Q: The target is the protein component of ribonuclease P, from the Terrabacteria group: MNKQYRVKRNEDIEAILKKKDSYSNKYFVVYKKENHEANNFRYAISVGKKIGNAVIRNKVKRQLRSAIDSILLPTSKMDVFVVAKKSILDISYAEMVKQLIYMFNKLNIENKGAKL

The starting antibody Fv, numbered sequentially along each chain, is: VH: EVQLQESGPSLVKPSQTLSLTCSVTGDSITSGYWSWIRKFPGNKLEYMGYINYSGSTRYHPSLKSRISITRDTSKNQYYLQLNSVTTEDTATYYCASQTRDVWGAGTTVTVSS VL: DIVLTQSPATLSVTPGDSVSLSCRASQSLNVFFHWYQQKSHESPRLLIKYIDDRESGIPSRFSGSGSGTDFTLSINSVETEDFGMYFCQQTNNFPFTFGGGTKLEIK

In silico complex, binder last:
């Protein structure tokens, strides 16, 4: 079991993208694929060079990881790929968390925010 | 429009089981999360537990030995059972849909000999 | 369990006053913090979700703020229909818990 809930292999990320099950808003695109072989939620993040320099991109990656970790349900059998858009720089960490909850709800990805 | 309505006895004797029904209209209980929340005299709210879209439940740890939340999807109803009640269980009981942000009107239950 | 401590227990105000209600959590809540209103003889009503997201239909005089463990509900120019109980709730960790409430009453 990957304690960090990370999808690290390129072929696994490509499998998520090939599923074509995604939703996009101003801040990011979220792709999903059910993973019947894993017993846990897994995710990957992409922050492209157009977002900013390496310092900025690393900050966004850390924020996105923290945000996803705060809303995920560990026992969900789901692979998720999150691609940042440039507008993500315009929002606070708290707003990033709320926008991810919205996106997960749109994609029917179980999450902590669905339990209100 | 989603509506929730509690029904059940208003008076229960100590040591008996409190049984309440929540009737849901306007949406299916096979979607979302369905909760029981109670309000004690003195305005203290307690989240008792929920049953979700798949029938999975979660209960407040202090109630775990006495509480059961169940459902009947064909009637679109979910239920609260609270065993071995005492006067400390006297409260107004609400059913609520957390994903729809809607509450029933509440039903006041008195536990008295 | 996460303890939410609301203060003051009672706020006596004249319509038109602006007020702030406080809620403090025993541990950080991220964004999983909400405000409810309960008027006499009514069920609770969600006012604000996720710290500062005003629910549809809630007047703009209500606003939420805060982070971590310290949260505030502000009512700018209290109206007569605003009197009643206000509860904070956390949904960060199960069991979900409520604060003890603040009663907003006419002076």
């Amino acid at each position: 079991m990957n304690k960090q809930y990370r999808v690290k292999r390129n072929e696994d990320i490509e499998a998520i993208l090939k599923k074509k099950d995604s939703y996009s808003n101003k801040y990011f695109v979220v792709y999903k694929k059910e993973n019947h072989e894993a017993n846990n939620f897994r995710y990957a993040i992409s922050v492209g060079k157009k977002i900013g320099n390496a310092v900025i991109r690393n900050k966004v990656k850390r924020q996105l990881r923290s945000a996803i970790d705060s809303i995920l349900l560990p026992t969900s059998k789901m692979d998720v790929f999150v691609v940042a858009k440039k507008s993500i720089l315009d929002i606070s960490y708290a707003e990033m968390v709320k926008q991810l909850i919205y996106m997960f709800n749109k994609l029917n990805i179980e999450n902590k925010g669905a339990k209100l | 429009e989603v509506q929730l309505q509690e029904s059940g006895p208003s008076l229960v004797k100590p040591s008996q089981t409190l049984s309440l029904t929540c009737s849901v209209t306007g949406d299916s209980i096979t979607s979302g999360y369905w909760s029981w929340i109670r309000k004690f005299p003195g305005n203290k709210l307690e989240y008792m537990g929920y049953i979700n879209y798949s029938g999975s439940t979660r209960y407040h740890p202090s109630l775990k030995s006495r509480i059961s939340i169940t459902r009947d999807t064909s009637k679109n109803q979910y239920y609260l059972q609270l065993n071995s009640v005492t006067t400390e269980d006297t409260a107004t009981y609400y059913c609520a849909s957390q994903t729809r942000d809607v509450w029933g009107a509440g039903t006041t239950v008195t536990v008295s000999s | 369990d996460i303890v939410l401590t609301q203060s003051p227990a009672t706020l006596s105000v004249t319509p038109g006053d602006s007020v702030s209600l406080s809620c403090r959590a025993s541990q950080s809540l991220n964004v999983f913090f909400h405000w409810y209103q309960q008027k006499s003889h009514e069920s609770p009503r969600l006012l604000i979700k996720y710290i500062d997201d005003r629910e549809s239909g809630i007047p703009s005089r209500f606003s939420g703020s805060g982070s971590g463990t310290d949260f505030t509900l502000s009512i700018n120019s209290v109206e007569t229909e605003d009197f009643g109980m206000y509860f904070c709730q956390q949904t960060n960790n199960f069991p979900f818990t409520f604060g003890g409430g603040t009663k907003l009453e006419i002076k």

A: All structures and binding effects here are computed, and none has been checked by experiment.

Q: What happens with tyrosine in place of heavy Asp101 and glutamate in place of light Val31?

A: Predicted binding is far weaker. Heavy Asp101 has no lasting target contact, while light Val31 rests against the target's Ala94, Val97 and Lys98. The mutant cannot be placed reliably. A charge may suit that largely nonpolar patch poorly, but either edit could be responsible.

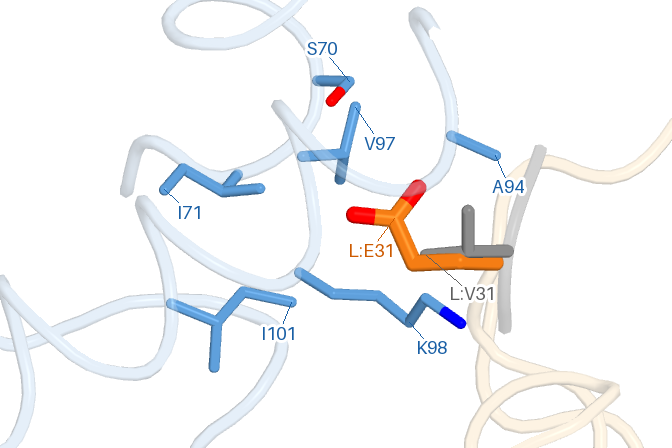
Glutamate (orange) in place of light Val31 (gray), overlaid on the earlier pose, with target residues including Ala94, Val97 and Lys98 in blue. The close-ups each come from a single predicted structure, whose polar contacts are dashed; the text goes by what most predictions agree on, which may be fewer bonds.

Q: And tryptophan in place of light Phe32?

A: Predicted affinity falls sharply. The phenylalanine lies against the target's Ile101 and Lys112, and the mutant's placement is uncertain. The larger ring may be hard to accommodate in this particular design, though no contacts confirm that.

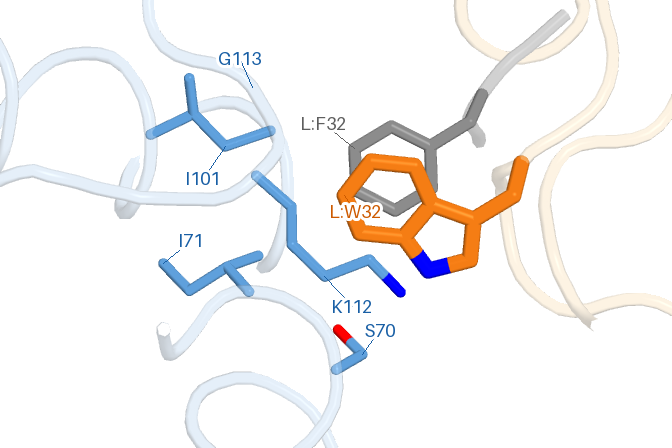
Tryptophan in place of light Phe32, with the target's Ile71, Ile101 and Lys112.

Q: What about proline in place of heavy Arg58?

A: It is predicted to be very harmful. The arginine sits near the like charge of the target's Lys115, and proline makes no lasting contact. Heavy Tyr33, heavy Tyr53 and light His34 also lose contacts with the target's Lys115, Glu110 and Leu116, respectively. Any relief from repulsion seems outweighed by losing arginine's support for the surrounding interface.

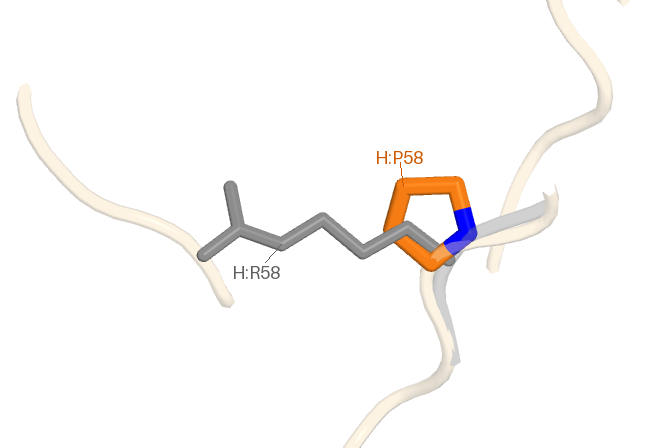
Proline in place of heavy Arg58, with the earlier binder overlaid on the new pose and no target residue near enough to show.

Q: How does a mutant fare with phenylalanine in place of heavy Asn52 and serine in place of light Thr91?

A: It comes out ahead in the prediction and becomes the working design. Unlike the asparagine, heavy Phe52 lies along the target's Asn108, Ile109 and Glu110, plausibly burying more surface. Light Ser91 meets the target's Lys115, where threonine only grazes Lys112 and Leu116.

The pose shifts too. Heavy Gly32 and Tyr33 gain hydrogen bonds to the target's Asn108 and Asn111, while heavy Tyr53 and light Asn30 lose theirs to its Glu110 and Ser70. Neither edit can be credited alone.

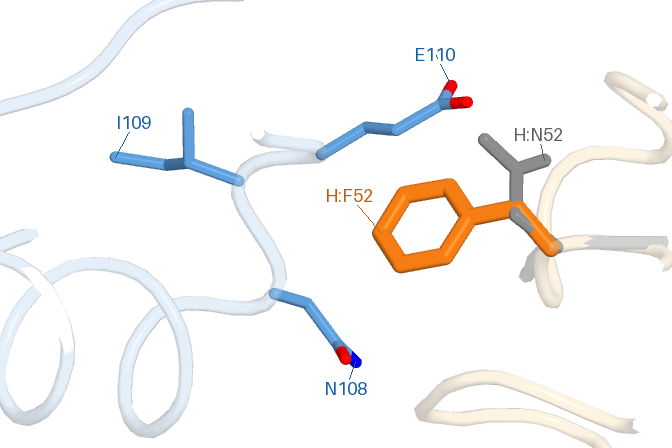
Phenylalanine in place of heavy Asn52, with the earlier binder overlaid on the new pose, beside the target's Asn108, Ile109 and Glu110.

Q: What of methionine in place of heavy Tyr50 and tyrosine in place of light Lys49?

A: Predicted binding is much weaker. Heavy Tyr50 touches and hydrogen-bonds to the target's Glu110, whereas methionine lacks a hydroxyl and loses contact. Light position 49 trades the target's Leu116 for Lys115. The pose moves, and the new bonds from heavy Gly32 and Tyr33 disappear. Losing the hold on Glu110 is a plausible cause.

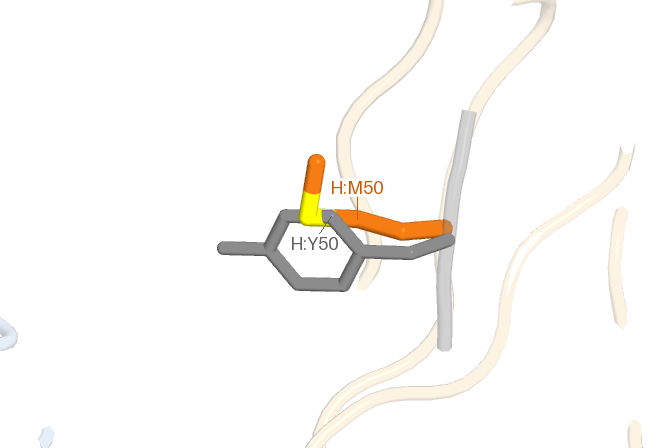
Methionine in place of heavy Tyr50, with the earlier binder overlaid on the new pose and no target residue within drawing range.

Q: And asparagine in place of heavy Gln98?

A: It is predicted to be harmless, with no clear gain, and is not kept. Glutamine touches the target's Lys115 and bonds to Leu116 through the backbone. The shorter amide instead hydrogen-bonds to Lys115 and touches Leu116. The target's tail may be adaptable enough to accept either.

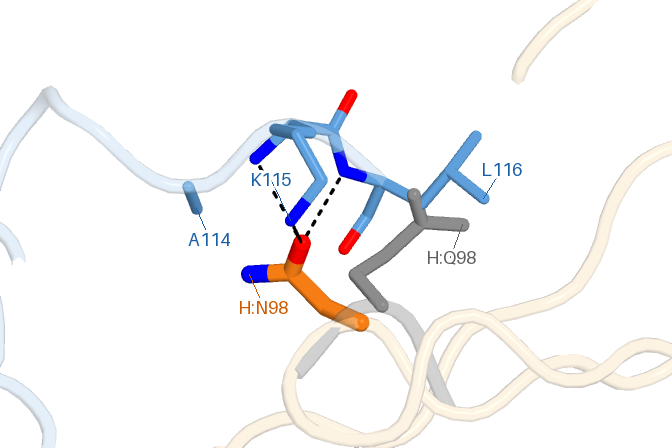
Asparagine in place of heavy Gln98, with the target's Ala114, Lys115 and Leu116.

Q: Take tryptophan in place of heavy Tyr53 and aspartate in place of light Asn92. What follows?

A: Predicted affinity falls. Tryptophan keeps the tyrosine's contact with the target's Asn108 and adds a hydrogen bond to its backbone. Aspartate, like asparagine, only brushes the target's Lys112, forming no salt bridge. These contacts do not explain the decline.

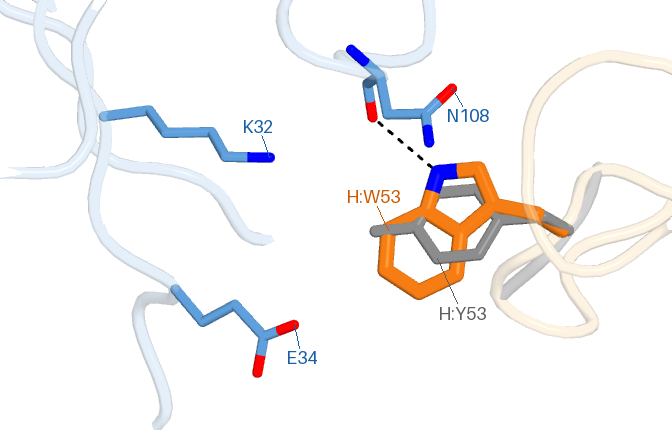
Tryptophan in place of heavy Tyr53, with the target's Lys32, Glu34 and Asn108.

Q: What about glutamine in place of heavy Tyr53 and lysine in place of heavy Arg58?

A: This mutant comes out far behind in the prediction. Glutamine adds a hydrogen bond to the target's Asn108, but lysine loses the contact that arginine now makes with the target's Leu73. Heavy Gly32 and Phe52 also let go of Asn108. Positive charge alone may not replace arginine's broad, flat tip, although the edits are not separated.

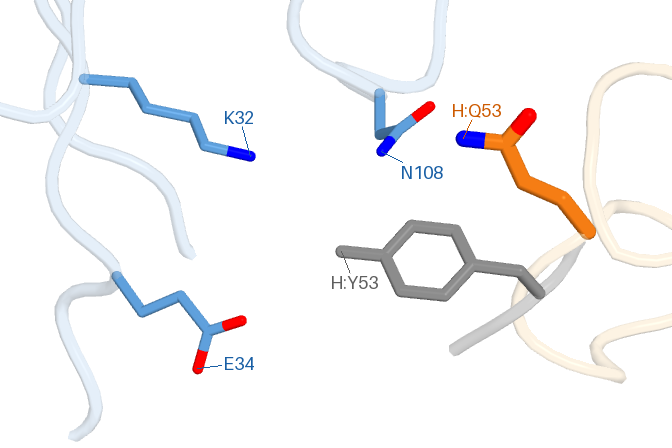
Glutamine in place of heavy Tyr53, near the target's Lys32, Glu34 and Asn108.

Q: And serine in place of heavy Arg58, on its own?

A: Predicted binding is far weaker. Serine loses contact with the target's Leu73. Heavy Tyr33 and Tyr50 gain contacts with the target's Lys115 at the expense of contacts with Glu110, and heavy Gly32 loses its bond to Asn108. Arginine seems to help hold this whole arrangement together.

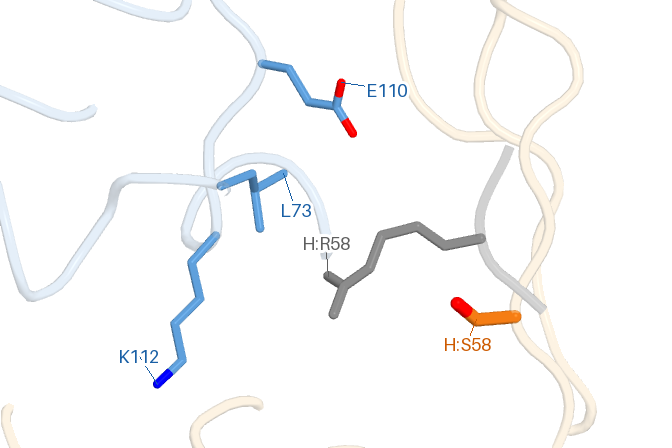
Serine in place of heavy Arg58, with the target's Leu73, Glu110 and Lys112.

Q: What happens with serine in place of heavy Tyr53 and leucine in place of light Asn30?

A: Predicted binding is stronger, and both edits enter the working design. Serine exchanges the ring's contact with the target's Asn108 for a hydrogen bond. Leucine settles against the target's Tyr93 and Val97, which asparagine hardly reaches. Each plausibly suits its surroundings, one polar and one greasy, though their separate shares are unknown.

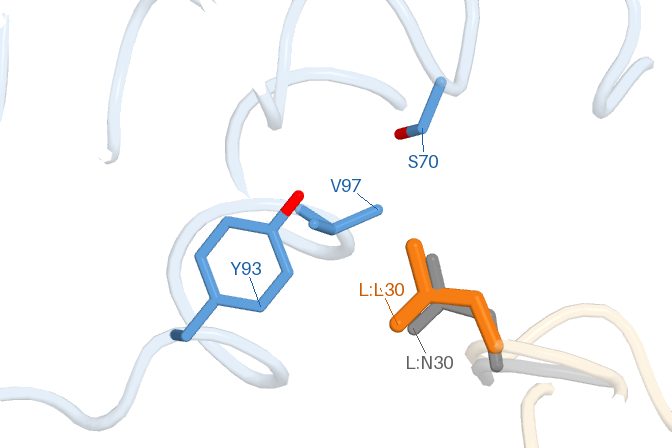
Leucine in place of light Asn30, with the target's Ser70, Tyr93 and Val97.

Q: How about isoleucine in place of heavy Ser31?

A: It is predicted to be helpful and is carried forward. Both residues merely skim the target's Asn108, so direct contact does not explain the gain. Elsewhere, heavy Tyr50 reaches the target's Ala114, light Ser91 meets Gly113, and heavy Arg58 hydrogen-bonds to the backbone of Lys112. The benefit may be indirect.

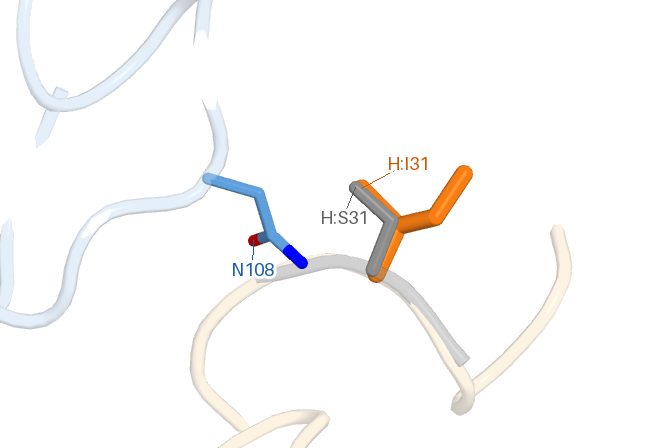
Isoleucine in place of heavy Ser31, beside the target's Asn108.

Q: And histidine in place of heavy Tyr33, with tyrosine in place of light Phe96?

A: The pair comes out behind in the prediction. Heavy Tyr33 touches the target's Glu110 and Ala114 and hydrogen-bonds to Asn111, while histidine keeps only Glu110. Light position 96 swaps contact with the target's Gly113 and Ala114 for a hydrogen bond to the Lys112 backbone, and heavy Arg58 loses its bond there. The original rings probably cradle this loop better.

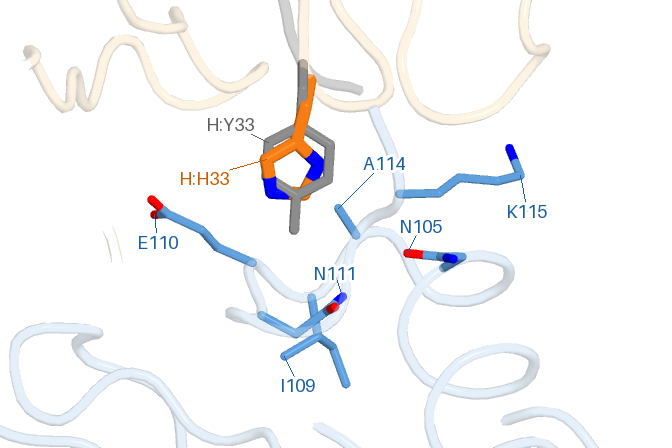
Histidine in place of heavy Tyr33, with target residues including Glu110, Asn111 and Ala114.

Q: What about tryptophan in place of light Phe32 together with glycine in place of light Asn92?

A: Predicted affinity is essentially unchanged, so the working design stays. Tryptophan matches phenylalanine's contacts with the target's Ile71, Ile101, Lys112 and Gly113. Glycine keeps the backbone hydrogen bond to Lys112 but lacks asparagine's side-chain bond. Tryptophan's earlier penalty thus appears to depend on context: glycine or the intervening edits may make room.

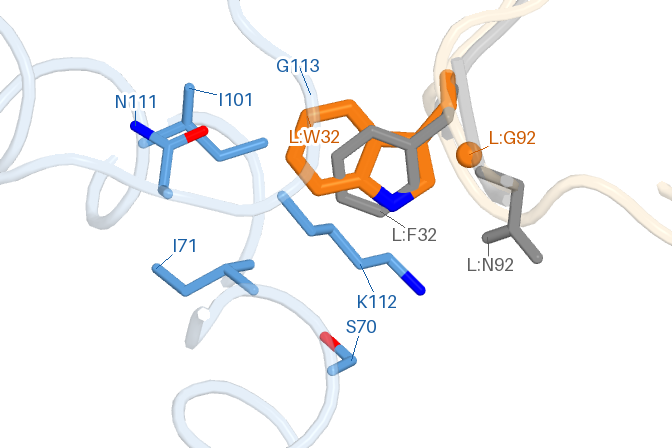
Tryptophan in place of light Phe32 and glycine in place of light Asn92, with target residues including Ile71, Ile101 and Lys112.

Q: And leucine in place of heavy Thr99, with threonine in place of light Asp52?

A: Predicted binding is weaker. Threonine at heavy 99 scarcely meets the target's Leu116, whereas leucine touches Asn105 and bonds through its backbone to Lys115. However, light position 52 trades a salt bridge with the target's Lys98 for a hydrogen bond, and heavy Arg58 and light Phe32 lose contacts with Lys112. These losses may outweigh the gains.

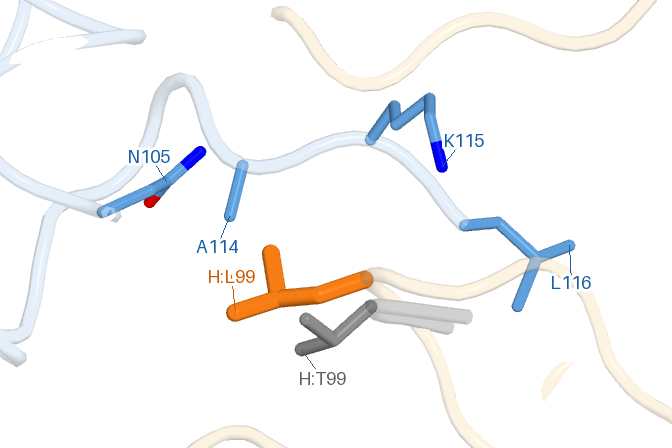
Leucine in place of heavy Thr99, with the target's Asn105, Lys115 and Leu116.

Q: What happens with valine in place of heavy Gly32 and histidine in place of heavy Ser53?

A: Predicted affinity falls steeply. Both original residues hydrogen-bond to the target's Asn108, whereas valine just touches it and histidine hardly does. Heavy Tyr33 also loses a bond to the target's Asn111, and heavy Arg58 leaves Leu73. The added bulk may disrupt the close fit around Asn108.

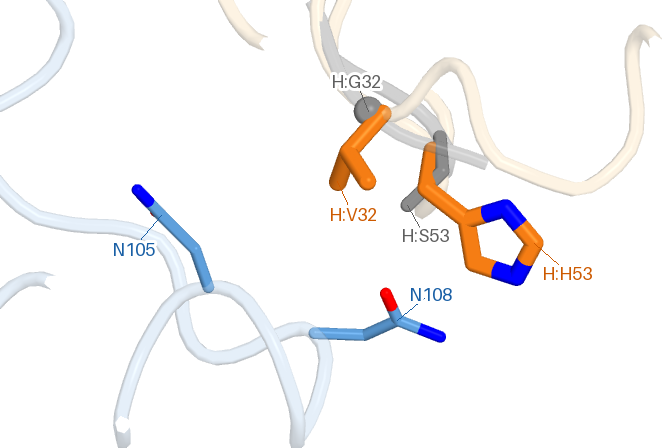
Valine in place of heavy Gly32 and histidine in place of heavy Ser53, with the target's Asn105 and Asn108.

Q: Which design is best overall?

A: The working design with heavy Ile31, Phe52 and Ser53 and light Leu30 and Ser91. Its predicted binding is far stronger than the starting design's, and its interface is modeled with confidence. Its sequence is: VH: EVQLQESGPSLVKPSQTLSLTCSVTGDSITIGYWSWIRKFPGNKLEYMGYIFSSGSTRYHPSLKSRISITRDTSKNQYYLQLNSVTTEDTATYYCASQTRDVWGAGTTVTVSS VL: DIVLTQSPATLSVTPGDSVSLSCRASQSLLVFFHWYQQKSHESPRLLIKYIDDRESGIPSRFSGSGSGTDFTLSINSVETEDFGMYFCQQSNNFPFTFGGGTKLEIK

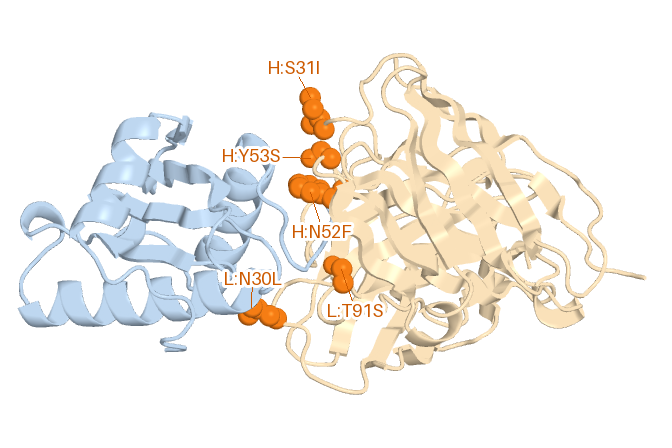
The final complex, with the target pale blue, the binder pale orange and the side chains changed from the start as orange spheres.

Q: What does this target want from a binder?

A: On its helices, the predictions favor nonpolar side chains: light Leu30, Val31 and Phe32 cover the target's Tyr93, Ala94, Val97, Ile71 and Ile101. Light Asp52 and Asp53 supply negative charge for the target's Lys98, and light Tyr50 reaches both that helix and the tail.

Along the target's tail, from Asn108 to Leu116, they favor aromatic rings combined with hydrogen bonds. Small heavy Gly32 and Ser53 bond to Asn108, heavy Tyr33, Tyr50 and Phe52 gather around Glu110, and light Phe96 covers Gly113 and Ala114. Heavy Arg58 bridges the target's Leu73 and Lys112, and heavy Ile31 seems to help indirectly.

The predictions argue most clearly against replacing heavy Arg58. With less certainty, since those edits come in pairs, they disfavor charge at light 31, bulk at heavy 32 and 53 together, replacing heavy Tyr33 or Tyr50, and giving up the salt bridge from light Asp52.